# Fitting a helical minibinder to an N-acetyltransferase

The surface covered by this binder was a patch of beta strands and adjoining loops on an N-acetyltransferase from Planctomycetota. It offered aromatic rings, charged side chains and backbone groups available for hydrogen bonding.

The target sequence, possibly one domain of the protein: MMNAMIPLHRDRDFTFRFAEDRMIPRFHLEGVETGRSIAVYRLNPETGGRLDLITTAVTGDGGWVTLAEPILVRAGEGFIAVPSEPGA

The starting minibinder, 91 residues long: SLREEAREKMVKFFNEDDPDGLFKYQRSVLREIIREARRRGDRELAENRLNEAENIFEEIVREELPEEKRQDSLSIIDQIMFYALRELEEQ

Predicted structure:
Amino acid sequence: MMNAMIPLHRDRDFTFRFAEDRMIPRFHLEGVETGRSIAVYRLNPETGGRLDLITTAVTGDGGWVTLAEPILVRAGEGFIAVPSEPGA
Amino acid sequence: SLREEAREKMVKFFNEDDPDGLFKYQRSVLREIIREARRRGDRELAENRLNEAENIFEEIVREELPEEKRQDSLSIIDQIMFYALRELEEQ
């Protein structure tokens, strides 16, 4: 069976869901520039919405976000990464 | 073969501690699978070959890295598959 990370494409939100228990030390946000503030929320597996804020981070080179502490997920769990908008 | 090529490339990137290069290589493999399937008009072919590539990448990670170093690479493969499946849906 394909590792069923079901893609949930939403405007500006990056949804990650994992078919197996994972320790996630970093993730990639395609199209997001270096230095963007990122809010990371626990994914509600039933609704696809945001639960509690887990952490914040800042994008590095190439859209990479390296976490100070890995996010722990169990099978069926996930997180939502939300890039902030720069101040106008 | 994909397995032989992938092992050679992935081991190189593991030894160099180059996760960005590893990500780019694996992503390029999956994107070529999608491009070829689009040329043939065969979505099922893409899905089967993407799944095969994912299995090959995961097998190589488990064979070539000690257990304590596997989670980073496995999670990245999950993420690359997310992008590939999204790209496949876009037509």

All structures and outcomes here were computed predictions, with nothing measured at the bench.

At the start, the binder's fourth helix lay across target Phe16, Phe18, Arg22 and Arg26, while its second helix reached target His28, Glu30 and Trp64. Each mutant was built on the best design so far, called the working design, and compared with it.

## V11I

V11I was predicted to be an affinity-neutral swap. Neither valine nor the slightly larger isoleucine made steady contact with the target from this helix 1 position.

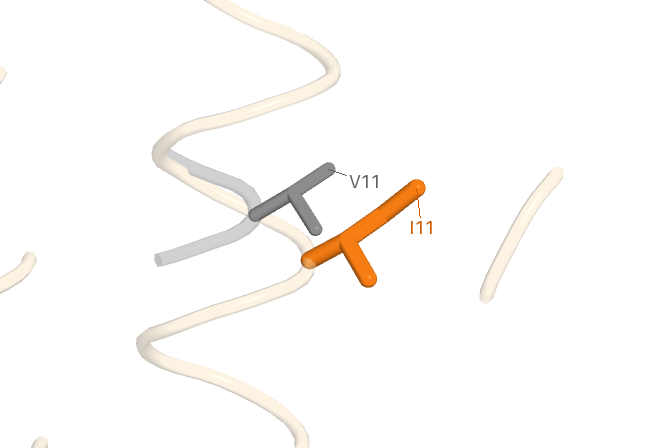
V11I, with the old side chain gray and the new one orange; target residues, blue in other close-ups, are too distant to appear. Only one of the repeated predictions is pictured each time, with dashes for its possible hydrogen bonds; the description keeps to bonds found in a majority of the models.

## N51A

With N51A, the binder was expected to bind about as tightly. Asn51 in helix 3 had rested against target Met2 and hydrogen-bonded to its backbone. Alanine gave up both interactions, suggesting that they contributed little.

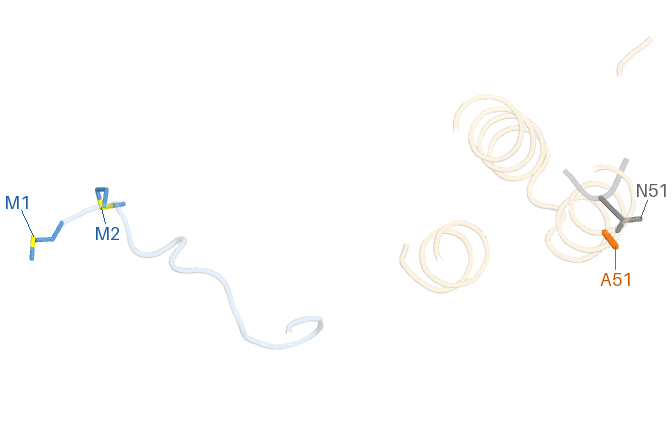
N51A beside target Met1 and Met2.

## R27Y/D72S

The R27Y/D72S mutant was modelled as binding less avidly than the working design, and could not be placed confidently. Arg27 in helix 2 had formed a salt bridge with target Glu30, and Asp72 in helix 4 another with target Arg26. Removing both charges plausibly loosened the interface, though their separate costs were unknown.

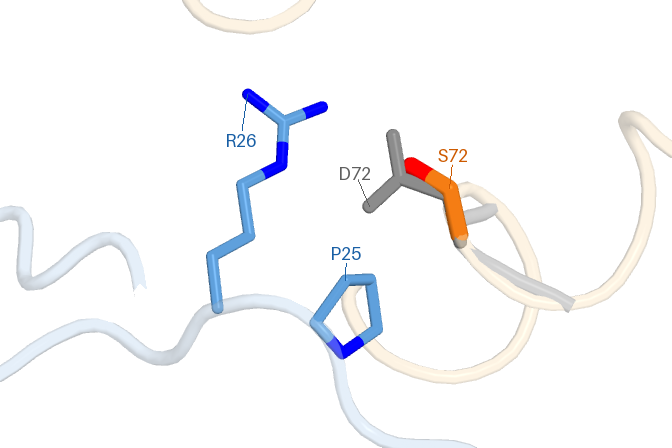
D72S near target Pro25 and Arg26, with the mutant laid onto the earlier pose.

## E58K

Under E58K, predicted affinity hardly moved. Glu58 in helix 3 had only grazed target Arg22, and lysine put a like charge beside it. The pose shifted, with binder Gln79 gaining target Phe18 and binder Phe82 losing target Met5. The swap was not kept.

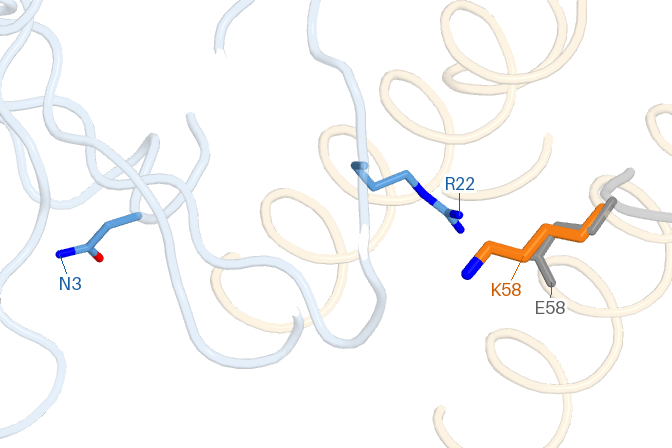
E58K with target Asn3 and Arg22.

## L30F/D72E/I77V

L30F/D72E/I77V was computed to be neutral for affinity. Binder Glu72 preserved the aspartate's packing on target Pro25 and Arg26, along with the salt bridge. Positions 30 in helix 2 and 77 in helix 4 had no steady target contact before or after. Elsewhere, binder Phe82 traded target Met5 for Phe16.

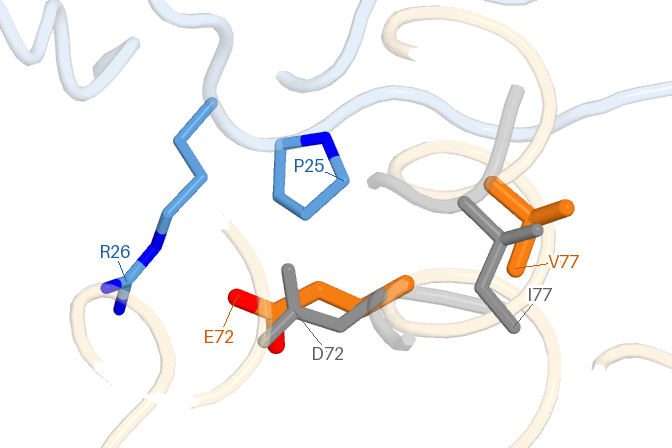
D72E and I77V with target Pro25 and Arg26.

## D78T/F82L

With D78T/F82L, both in helix 4, the binder was expected to bind less tightly. Asp78 had hydrogen-bonded to target Asn3, leaned on Phe18 and paired with Arg22, while binder Phe82 had touched target Met5 and Pro7. No reliable pose emerged. Threonine's inability to form the salt bridge was one possible cause, but neither swap was isolated.

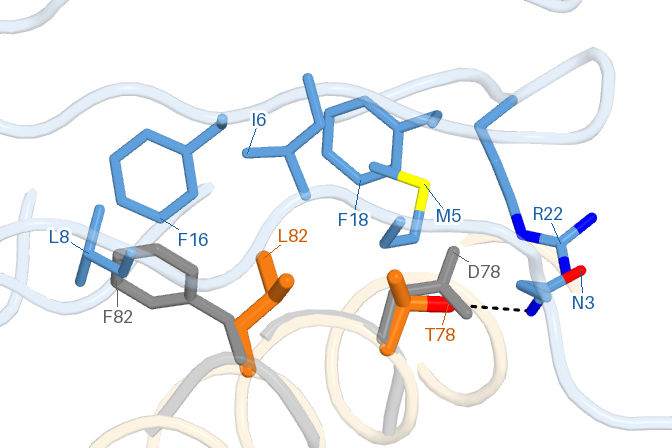
D78T and F82L among target residues including Asn3, Met5, Phe16, Phe18 and Arg22.

## F23Y/S73R

F23Y/S73R was predicted to bind less avidly than the working design, and its placement was uncertain. Phe23 in helix 2 had nestled against target His28 and Trp64, whereas Ser73 in helix 4 had no steady partner. The added hydroxyl may have fitted poorly against those rings, or the bulky arginine may have interfered nearby.

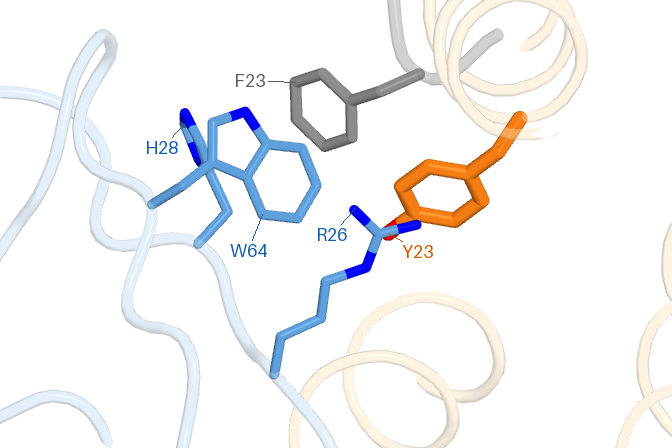
F23Y overlaid on the earlier pose, with target Arg26, His28 and Trp64.

## R86W

Under R86W, computed affinity stayed about level. Arg86 in helix 4 had packed against and hydrogen-bonded to target His9. Tryptophan lay against target Ile6 and Pro7 instead, apparently an even exchange of polar for nonpolar contact. The starting sequence remained the working design.

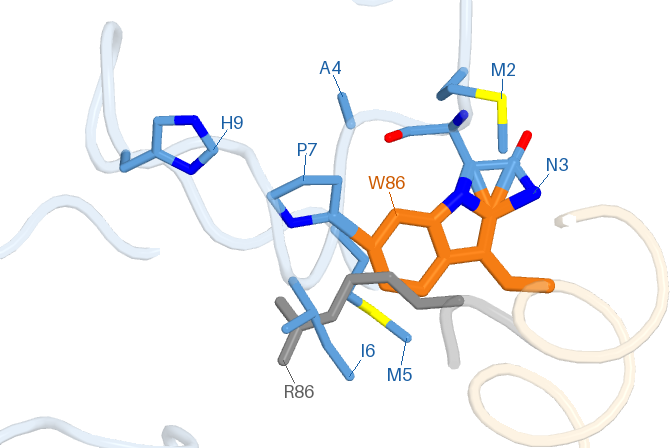
R86W beside target residues including Ile6, Pro7 and His9.

## D18S/E58K

D18S/E58K was predicted to enhance affinity and became the working design. Binder loop position 18 had no steady target contact with either side chain, and Lys58 again sat near target Arg22. Binder Asp20 gained packing on target Trp64, and binder Phe82 on target Phe16. Since E58K alone had been neutral, D18S appeared to matter, by itself or in combination, perhaps by letting the loop settle differently.

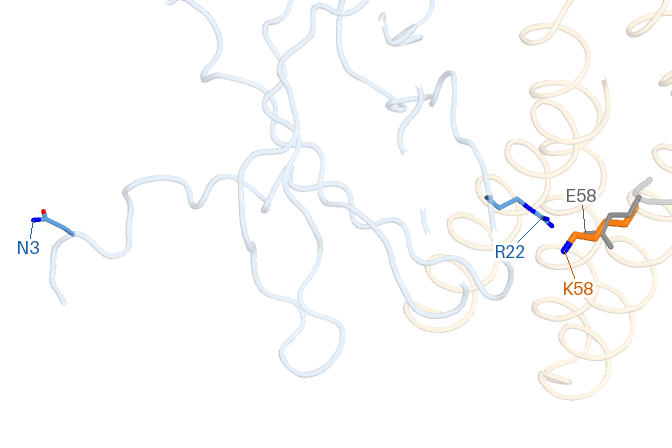
E58K in the double mutant, with target Asn3 and Arg22.

## F14Y/N55R

With F14Y/N55R, weaker binding was expected. Neither position 14 in helix 1 nor 55 in helix 3 steadily touched the target, before or after. Binder Asp20 lost its packing on target Trp64, hinting at an indirect effect.

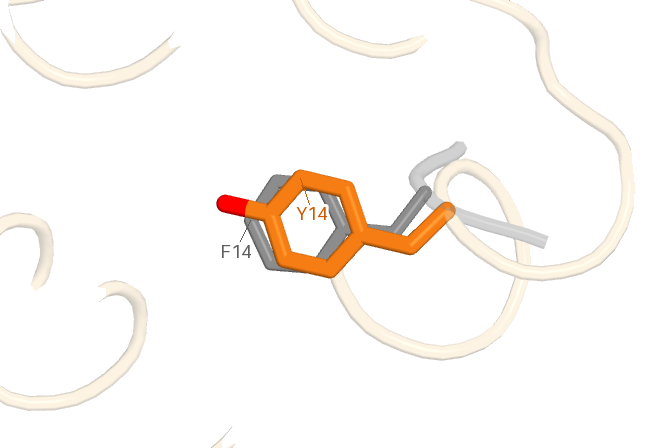
F14Y, with no target residue close enough to draw.

## D72Y/F82L

D72Y/F82L was modelled as binding far less avidly than the working design, with no dependable pose. Tyrosine removed the negative charge that had paired with target Arg26, and leucine replaced a ring lying against target Thr15 and Phe16. The lost charge echoed D72S as a likely cause, although F82L had also appeared in an earlier setback.

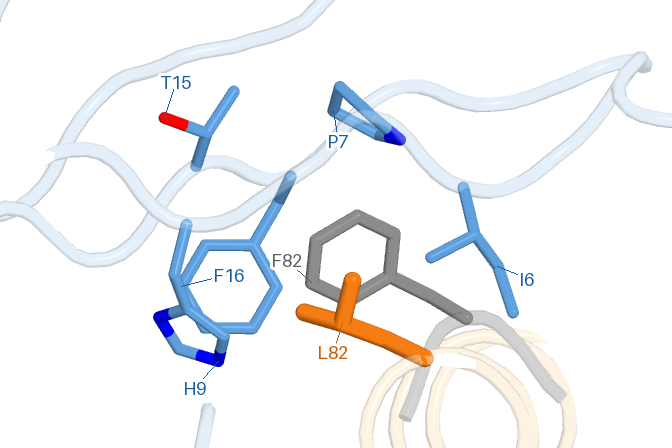
F82L with target Ile6, Pro7, His9, Thr15 and Phe16.

## R40K/D72E

Under R40K/D72E, predicted affinity moved downward. Position 40 in helix 2 stayed without a steady target partner, and binder Glu72 retained the contacts with target Pro25 and Arg26, including the salt bridge. The contacts did not explain this result.

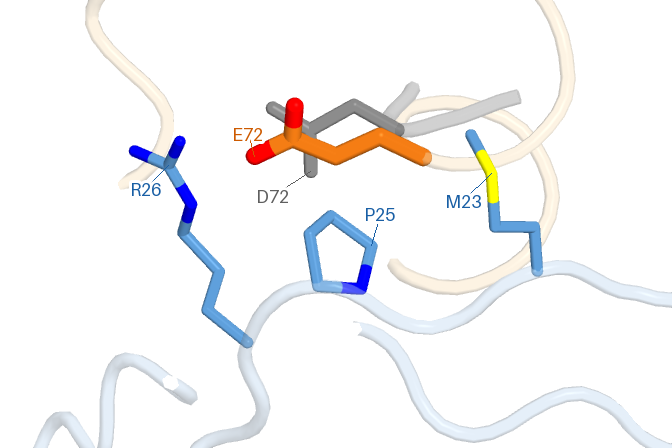
D72E with target Met23, Pro25 and Arg26.

## P19R/S75I

P19R/S75I was computed to reduce affinity sharply, leaving no trustworthy pose. Pro19 in helix 2 had rested on target Arg26, where an arginine could bring repulsion. Ser75 in helix 4 had skimmed target Phe18, Arg22 and Ile24 through Arg26, so a branched isoleucine may have lacked room. Either swap could have been responsible.

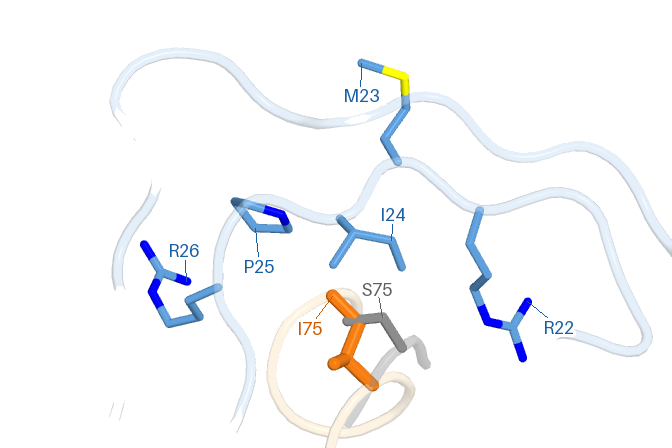
S75I facing target Arg22 through Arg26.

## I60V/Q71M/Q79M

With I60V/Q71M/Q79M, the binder was expected to hold less tightly. In helix 4, Gln71 had hydrogen-bonded to the backbone of target Met23, and Gln79 to that of target Arg26 and His28. Binder Met71 packed on target Arg22 and Met23, and binder Met79 still met target Phe16 and Phe27, but the hydrogen bonds vanished. Packing apparently could not replace them. Position 60 in helix 3 made no steady contact either way.

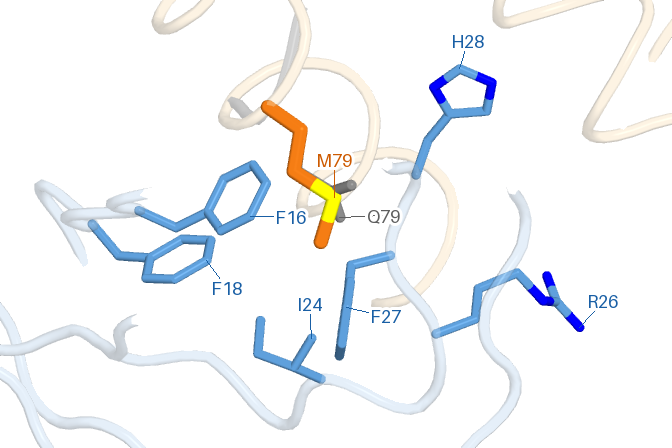
Q79M among target residues including Phe16, Arg26, Phe27 and His28.

## D20R/F82A

D20R/F82A was predicted to bind less avidly than the working design. In helix 2, Arg20 still touched target Trp64 but lacked the aspartate's hydrogen bond. Binder Ala82 met target Met5 in place of Thr15 and Phe16. The pose shifted and binder Ile76 also left target Trp64, so a poorer hold on that ring may have contributed.

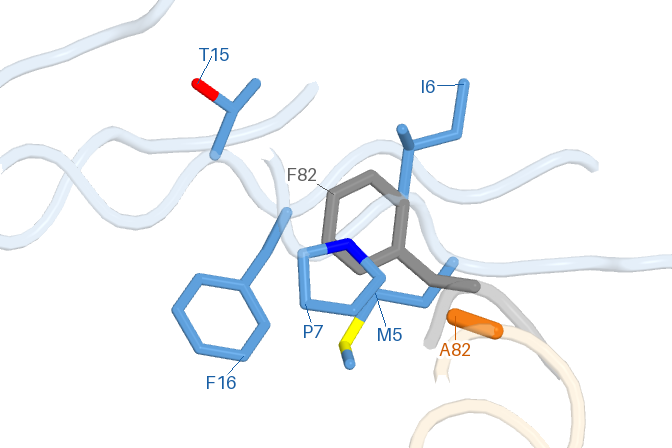
F82A with target Met5, Ile6, Pro7, Thr15 and Phe16.

## S75V/Y83F

Under S75V/Y83F, modelled affinity fell steeply, and no convincing pose remained. Tyr83 in helix 4 had hydrogen-bonded to the backbone of target His28 and Glu30, and phenylalanine lacks the hydroxyl for that job. Valine again put a branched side chain at binder position 75, so crowding was also plausible.

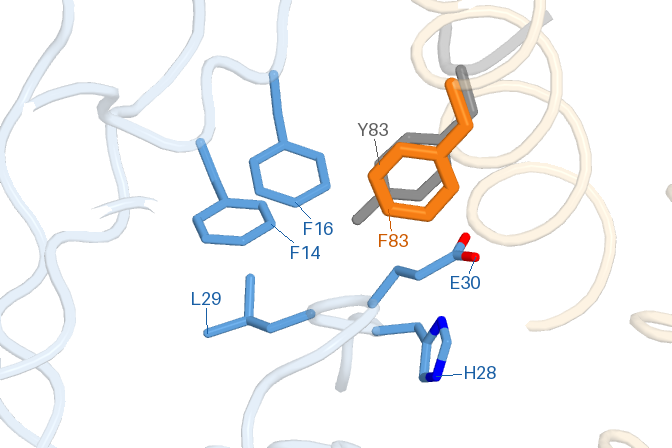
Y83F with target Phe14, Phe16, His28, Leu29 and Glu30.

## Q26Y/D72E/S73A

Q26Y/D72E/S73A was an affinity-enhancing change in the predictions, and all three swaps were carried forward. Binder Glu72 kept the salt bridge to target Arg26, while binder positions 26 in helix 2 and 73 in helix 4 remained without steady contacts.

The pose shifted. Binder Asp17 gained a salt bridge to target Arg26 and binder Arg27 packed against target Glu30, although binder Lys69 brought a like charge near that same target arginine. Binder Asp20 and Ile76 lost packing on target Trp64, and binder Gln71 lost its bond to target Met23. The new arrangement may have outweighed these losses, but no single swap could be credited.

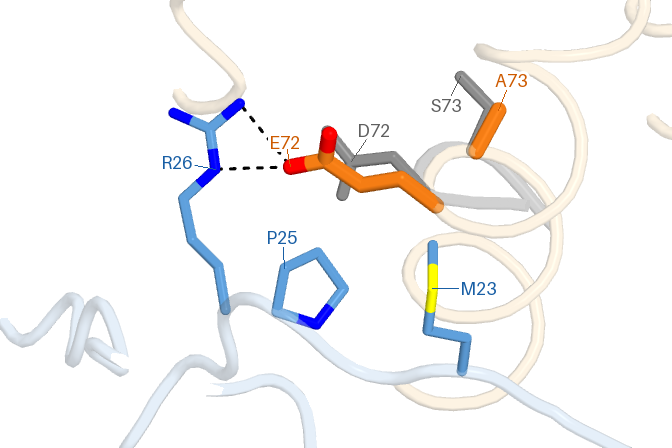
D72E and S73A with target Met23, Pro25 and Arg26.

## R40K

With R40K alone, the binder was expected to bind about as tightly, and the swap was dropped. Neither side chain steadily contacted the target. Binder Lys69 no longer sat near target Arg26, with no evident benefit.

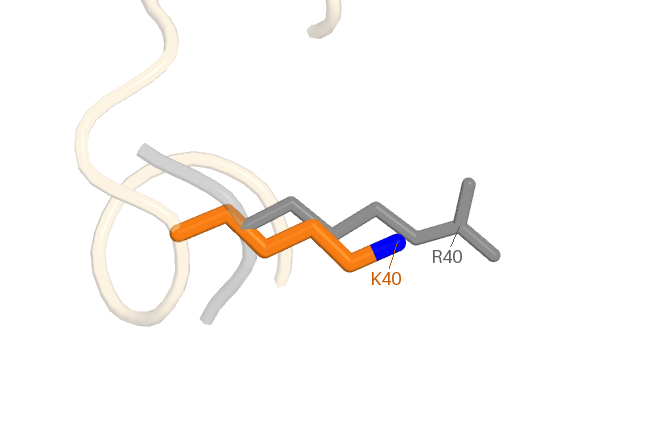
R40K, with no target residue within drawing distance.

## F82G

The F82G mutant was predicted to bind more avidly than the working design and replaced it. Binder Phe82 had packed on target Met5, Pro7 and Phe16, whereas glycine made no steady contact. The pose shifted, and binder Arg31 gained a salt bridge with target Glu30. Removing the side chain may have let the binder seat itself better. Leucine and alanine here had appeared only alongside other swaps, so those setbacks had never shown that the ring was needed.

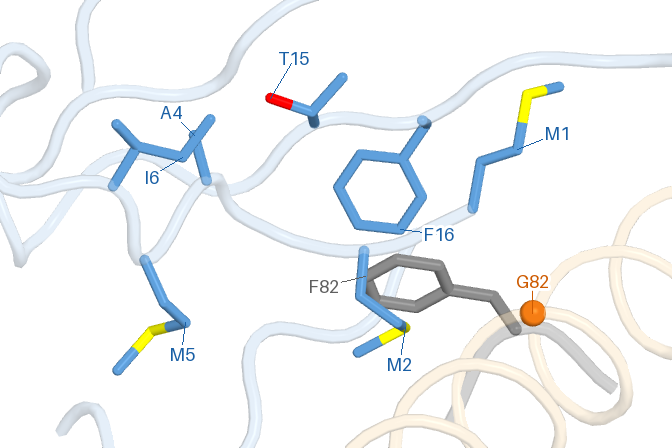
F82G with target residues including Met5, Ile6, Thr15 and Phe16.

## The final design

The best design overall carried D18S/Q26Y/E58K/D72E/S73A/F82G. It was predicted to bind far better than the start, with a confidently modelled interface.

Its sequence: SLREEAREKMVKFFNEDSPDGLFKYYRSVLREIIREARRRGDRELAENRLNEAENIFKEIVREELPEEKRQEALSIIDQIMGYALRELEEQ

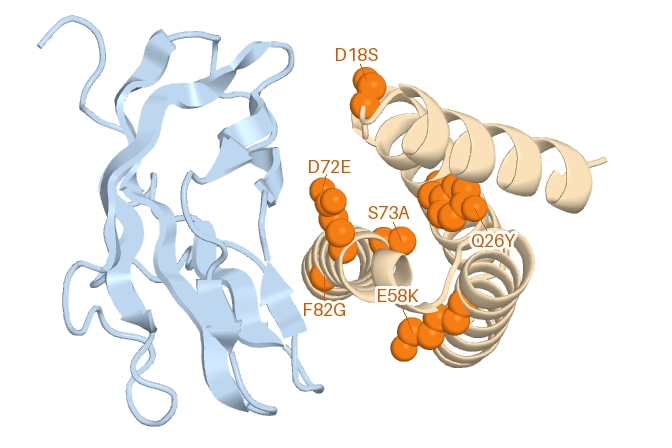
The final complex, with the target pale blue, the binder pale orange and side chains that differ from the start as orange spheres.

## What this target wants from a binder

The predictions favored complementary charges: acidic binder residues at 17 and 72 for target Arg26, Asp78 for target Arg22, and arginines at 27 and 31 for target Glu30. They also favored side chains that both pack and hydrogen-bond to the target's backbone, as binder Gln79 and Tyr83 did. Binder Pro19, Asp20 and Phe23 gathered around target Trp64, with the aspartate supplying a hydrogen bond.

Mutants that removed these charges or hydrogen bonds, or placed a branched side chain at binder Ser75, fared worse, so the predictions argued against such changes, although each came with other swaps. Contacts with the target's N-terminal stretch looked dispensable or replaceable, and glycine was preferred to phenylalanine at binder position 82. The predicted gains came with new contacts away from the swapped residues, which favored preserving the polar anchors while varying the positions around them.